Interviewer: The target is a four helix bundle protein from Candidatus Uhrbacteria, possibly just one domain of it: MFVEPYKNLLVWQKANELRRMIFQLTQPLEKNHRRLASQMQAAARSVPQNIAEAYKKGQLGTLIQATKVSGGSLEELLEDLEDCQEDGIIDPEKCAAALKNGRNTKYFIDRYLVGLIKKQASGTWKSRWNPK

The starting nanobody, numbered sequentially, is: QVQLVETGGGLVQAGGSLRLSCATSGFTISGKWTGWYRQAPGKERELVASILSGDEKVYADSVKGRFTISRDNAKNTISLEMNSLKPDDTAVYYCNIARGYSPGSQNWGQGTQVTVSS

Designer: All structures and outcomes here are computed predictions, untested by experiment.

Interviewer: The first round is Glu56Ile in the binder's CDR2, where the glutamate forms a salt bridge with target Arg111. What happens?

Designer: Predicted binding is much weaker, with no reliable pose. Isoleucine cannot pair with a charge, and this particular design may have too little other support to spare the bridge.

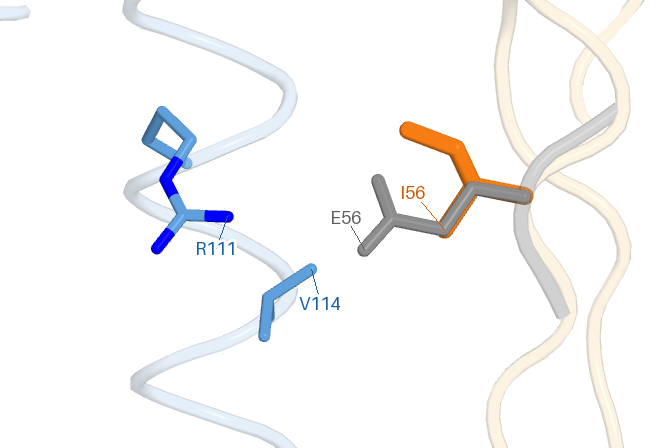
Glu56Ile near target Arg111 and Val114, with the old side chain gray, the new one orange and target residues blue. These views use one predicted model apiece and draw its polar contacts as dashes; some don't hold up in repeat predictions, and the text doesn't count them.

Interviewer: What about Thr34Val in CDR1 with Gly100Met in CDR3? The old residues make backbone hydrogen bonds to target Lys68 and Ser73, respectively.

Designer: The pair scores far below the starting design, and its placement is uncertain. Either new side chain might disturb the local backbone.

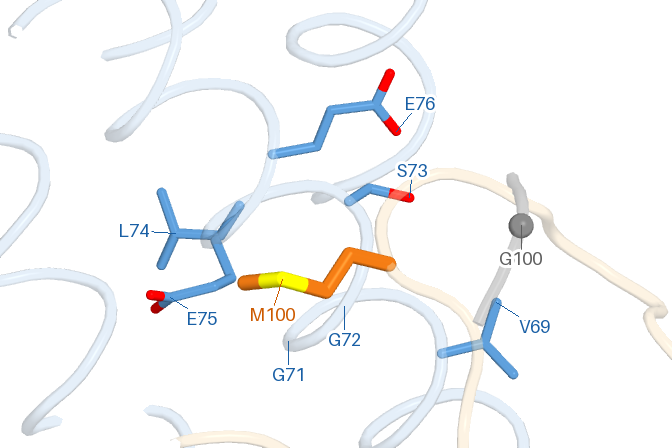
Gly100Met, overlaid on the earlier pose, near target Val69, Ser73 and Glu76.

Interviewer: Next is Lys32Tyr with Gly100Arg. Lys32, in CDR1, has no consistent contact, and Gly100 has that bond to target Ser73.

Designer: Predicted binding is stronger, so this becomes the baseline. Tyr32 lies against target Gly72 and Glu75, while Arg100 reaches Ala43 and Ser73 and forms a salt bridge with Glu76. The binder's Tyr101 loses its contacts with target Ala43 and Asn50. Covering the helix and pairing with its acid probably outweigh that, though the credit cannot be divided.

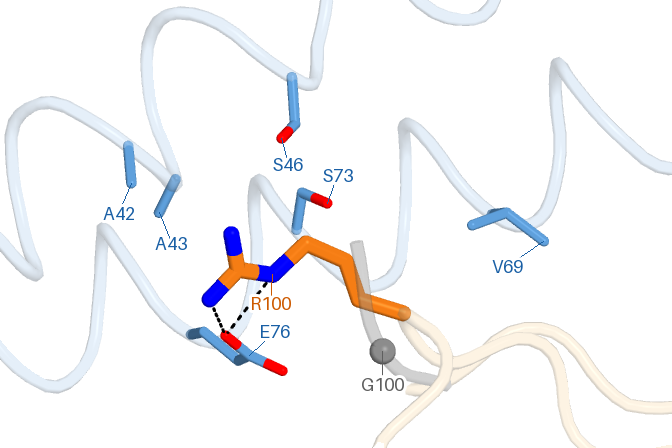
Gly100Arg near target Ala43, Ser73 and Glu76.

Interviewer: And Gly31Ser with Leu52Tyr? Gly31, in CDR1, grazes target Glu75 and Lys106, and Leu52, in CDR2, rests against Asp110.

Designer: They are expected to reduce affinity sharply, and no dependable pose emerges. Both add bulk, so crowding is possible at either site.

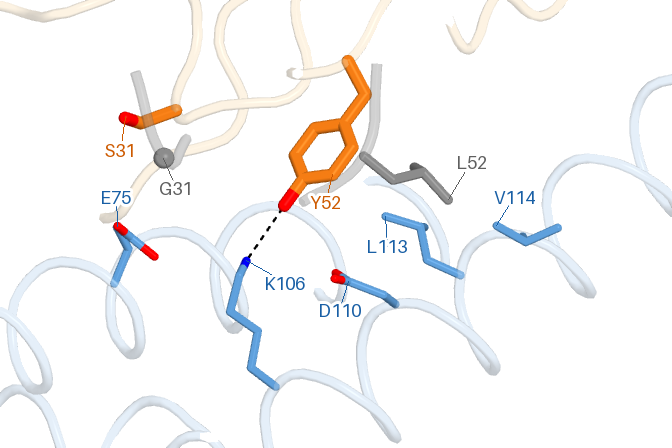
Leu52Tyr and Gly31Ser near target Glu75, Lys106, Asp110 and Leu113.

Interviewer: Suppose Leu52Thr replaces that same leucine, alongside Ala98Glu in CDR3, where alanine touches target Lys68 and Val69.

Designer: That scores far below the baseline, without a settled pose. Threonine offers less hydrophobic surface, and glutamate may be too large for the alanine's place, even with a lysine nearby.

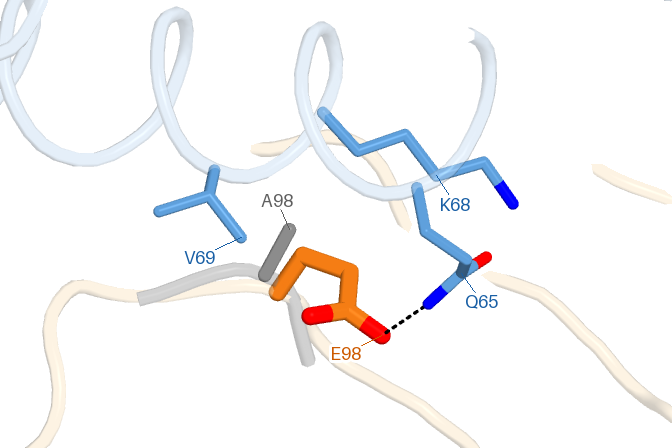
Ala98Glu near target Gln65, Lys68 and Val69.

Interviewer: How about Ser53Lys with Ala98Tyr? Ser53, in CDR2, hydrogen bonds to target Asp110 through backbone and side chain, and Ala98 meets Lys68 and Val69.

Designer: Predicted binding is much weaker, and the arrangement is unresolved. Lysine could complement the aspartate's charge but may overshoot a short hydrogen bond, or tyrosine may simply lack room.

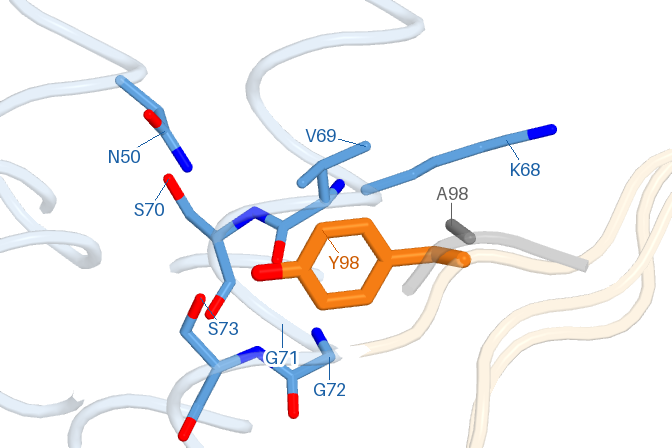
Ala98Tyr, overlaid on the earlier pose, near target Lys68, Val69 and Ser73.

Interviewer: Then comes Trp33Tyr in CDR1. The tryptophan contacts target Lys68, Gly71, Lys106, Ile109 and Asp110, also hydrogen bonding to that aspartate.

Designer: This is expected to enhance affinity, and it joins the baseline. Tyrosine keeps all those interactions and adds target Leu113. In the binder, Gly31 gains a backbone hydrogen bond to target Lys106, Tyr32 reaches Glu76, and Ser53 touches Lys106 while losing its backbone bond to Asp110. The smaller ring probably seats better between the helices while still donating a hydrogen bond.

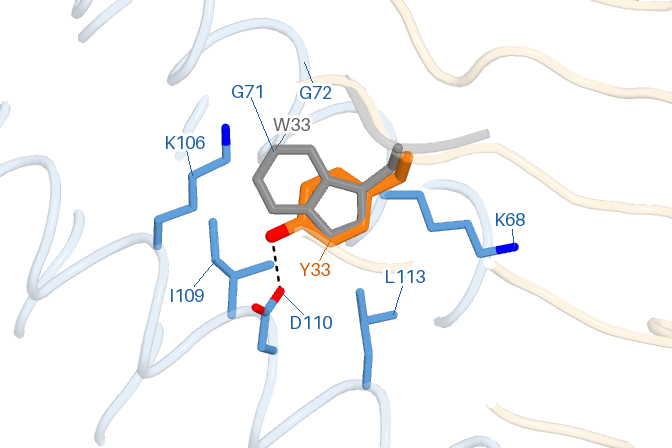
Trp33Tyr among target Lys68, Gly71, Lys106, Ile109, Asp110 and Leu113.

Interviewer: What does Leu52Arg do alone? The leucine now lies against target Asp110 and Leu113.

Designer: It scores far below the baseline, with no trustworthy pose. Despite the neighboring acid, this spot seems to suit leucine's particular shape and nonpolar surface.

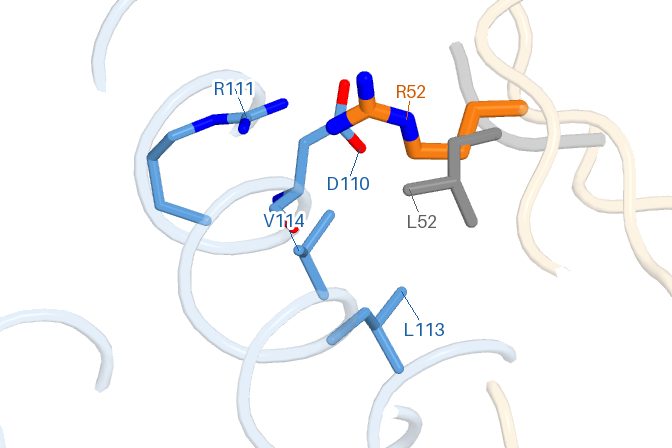
Leu52Arg, overlaid on the earlier pose, near target Asp110, Arg111 and Leu113.

Interviewer: Take Gly31Trp with Glu56Asp. Gly31 has its backbone bond to target Lys106, and Glu56 its salt bridge to Arg111.

Designer: Predicted binding is much weaker. The binder shifts, Trp31 lies across target Glu75, Glu76 and Glu79, and the shorter Asp56 finds no lasting partner. The binder's Tyr32 and Arg100 add contacts with target Glu76, but Tyr32 leaves Glu75 and Ser53 leaves Lys106. The new ring's contacts may not repay the displacement and the lost bonds.

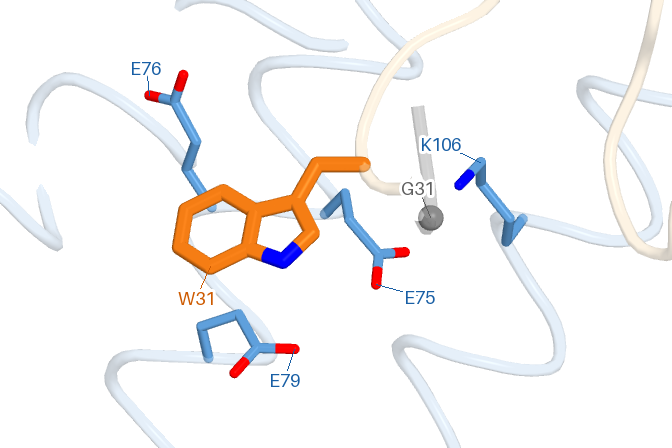
Gly31Trp near target Glu75, Glu76, Glu79 and Lys106.

Interviewer: And Tyr32Leu with Leu52Phe? Tyr32 covers target Gly72, Glu75 and Glu76, while Leu52 meets Asp110 and Leu113.

Designer: A large drop in affinity is expected, and the pose is uncertain. Position 32 loses a flat ring with a polar tip, while 52 gains a rigid ring that may not fit. Either could be responsible.

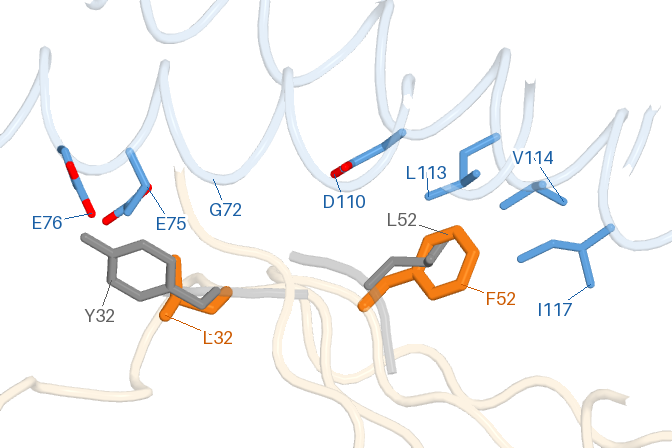
Leu52Phe and Tyr32Leu near target Gly72, Glu75, Asp110 and Leu113.

Interviewer: What about Gln106Asn in the binder's CDR3? That glutamine has no regular target contact in the baseline.

Designer: Predicted binding is essentially unchanged, and the glutamine stays. Asparagine makes no steady contact either, so shortening the amide probably matters little.

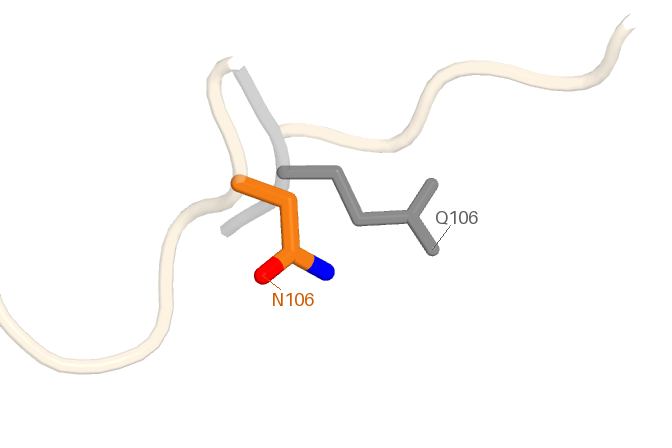
Gln106Asn, with no target residue close enough to be drawn.

Interviewer: The binder's Thr34 also lacks a consistent contact by now. How does Thr34Asp fare?

Designer: It scores below the baseline. Aspartate finds no partner, and the pose moves. The binder's Ser53 regains its backbone bond to target Asp110 and Trp108 meets Gln65, but Gly31 loses its bond to Lys106 and Tyr32 leaves Gly72 and Glu76. Threonine may help hold CDR1 in position.

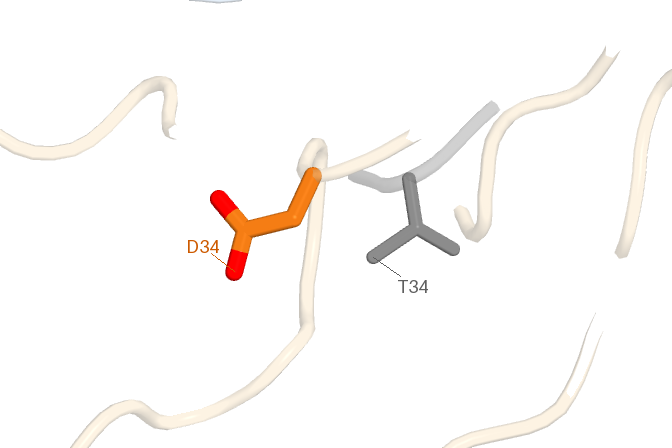
Thr34Asp, with no target residue near enough to be drawn.

Interviewer: Now Glu56Ile comes with Val58Leu, both in CDR2. Glu56 pairs with target Arg111, and Val58 touches Ile117.

Designer: Together they are expected to enhance affinity, and both enter the baseline. Ile56 only brushes target Val114, while Leu58 contacts both Val114 and Ile117. The binder's Tyr32 loses target Glu76, and Ser53 loses Lys106. Leucine's longer reach plausibly covers this hydrophobic patch better. Glu56Ile alone scored far lower in the first round, so its effect apparently depends on Leu58, the substitutions kept since then, or both.

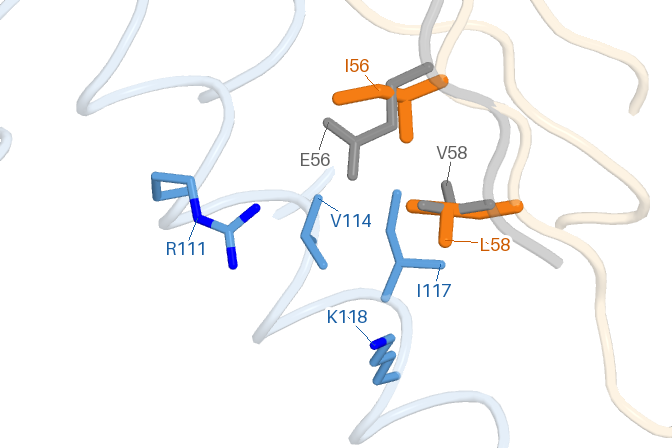
Val58Leu and Glu56Ile near target Arg111, Val114 and Ile117.

Interviewer: What of Ile56Met with Arg100Phe? Ile56 skims target Val114, and Arg100 touches Ala43 and Ser73 while pairing with Glu76.

Designer: Predicted binding is much weaker. Met56 makes the same faint contact. Phe100 lies against target Ala42, Ala43, Ser46 and Ser73, with a backbone hydrogen bond to Glu76. The binder's Tyr32 regains target Glu76, and Tyr101 reaches Gln39 and Ala43. Wider contact may not make up for the lost salt bridge, though methionine could contribute too.

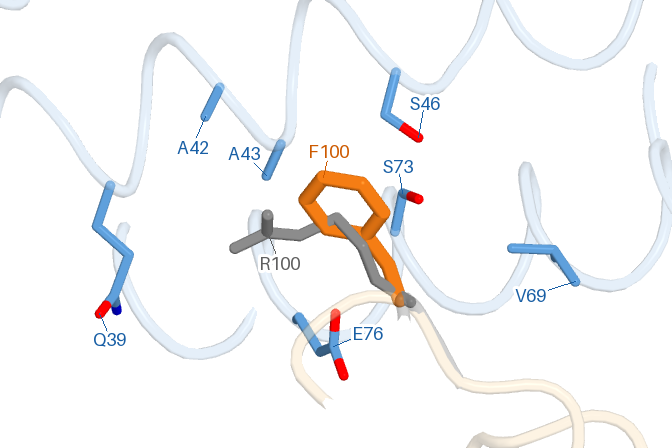
Arg100Phe near target Ala42, Ala43, Ser46, Ser73 and Glu76.

Interviewer: And the reversions Tyr32Lys and Leu58Val? Tyr32 lies on target Gly72 and Glu75 and now hydrogen bonds to Glu79. Leu58 spans Val114 and Ile117.

Designer: They score far below the baseline. Lys32 forms a salt bridge with target Glu79 but lacks the ring's packing, and Val58 reaches only Ile117. Target Lys106 gains the binder's Ser53 but loses Gly31 and Tyr33. One exposed charge pair probably cannot replace the lost coverage.

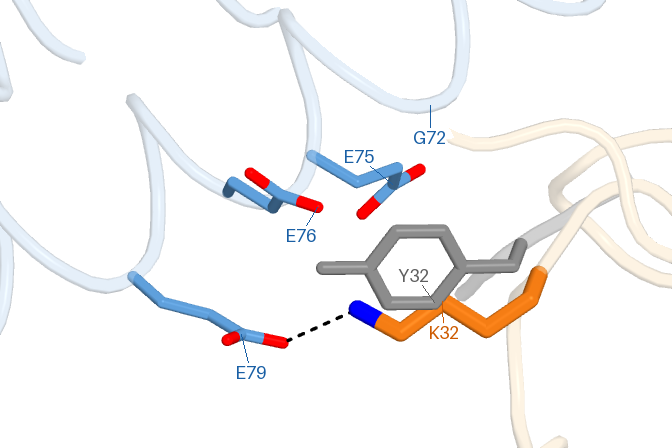
Tyr32Lys near target Gly72, Glu75, Glu76 and Glu79.

Interviewer: Consider Leu58Ile with Ala98Pro. Leu58 contacts target Val114 and Ile117, and Ala98 touches Lys68.

Designer: The pair is expected to reduce affinity greatly. Ile58 keeps both partners, Pro98 adds target Val69, and the binder's Tyr32 and Arg99 both engage target Glu76, the latter by a salt bridge. These contacts don't explain the drop. Proline might strain the backbone at the base of CDR3.

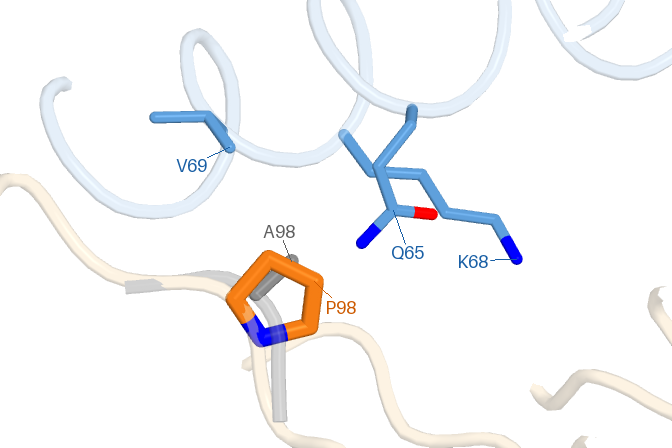
Ala98Pro near target Gln65, Lys68 and Val69.

Interviewer: What happens with Tyr32Gly and Ser53Arg? Tyr32 engages target Gly72, Glu75 and Glu79, and Ser53 hydrogen bonds to Asp110.

Designer: Predicted binding is much weaker, with no convincing pose. Glycine removes the ring and loosens the loop, while arginine may be too long for serine's place.

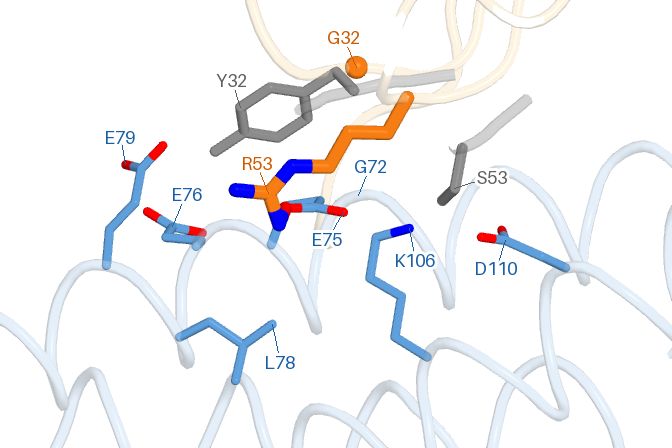
Ser53Arg and Tyr32Gly near target Gly72, Glu75, Glu79 and Asp110.

Interviewer: Which design comes out best overall?

Designer: The one carrying Lys32Tyr, Trp33Tyr, Glu56Ile, Val58Leu and Gly100Arg. It scores far above the start, with a confidently predicted interface. Its sequence is: QVQLVETGGGLVQAGGSLRLSCATSGFTISGYYTGWYRQAPGKERELVASILSGDIKLYADSVKGRFTISRDNAKNTISLEMNSLKPDDTAVYYCNIARRYSPGSQNWGQGTQVTVSS

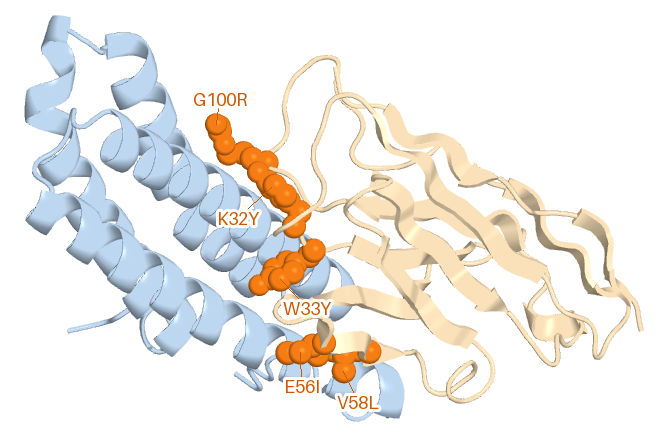
The whole final complex, with the target pale blue, the binder pale orange and side chains that differ from the start as orange spheres.

Interviewer: So what does this target want from a binder?

Designer: The predictions favor tyrosine at binder position 33, fitting among target Lys68, Gly71, Lys106, Ile109 and Leu113 and hydrogen bonding to Asp110. They also favor a second tyrosine at 32 over target Gly72 and Glu75, arginine at 100 for Glu76, and leucines at 52 and 58 along Leu113, Val114 and Ile117. With these present, position 56 can do without its salt bridge.

Around them, the best design keeps small residues at 31, 53 and 98. Its Tyr37, Ser50 and Asn96 hydrogen bond to target Gln65 or Lys68, while its Leu47, Asp61 and Tyr101 touch target Ile117, Ala121 and Val69, respectively. Those six positions are never varied, so their preferences are unknown.

The predictions argue against replacing Leu52, enlarging positions 31, 53 or 98, removing the ring at 32 or the charge at 100, and placing aspartate at 34. Most of that evidence comes from paired substitutions, with only Leu52Arg and Thr34Asp isolated. Overall, they favor side chains that fit these helices closely over those that merely add bulk or a nearby opposite charge.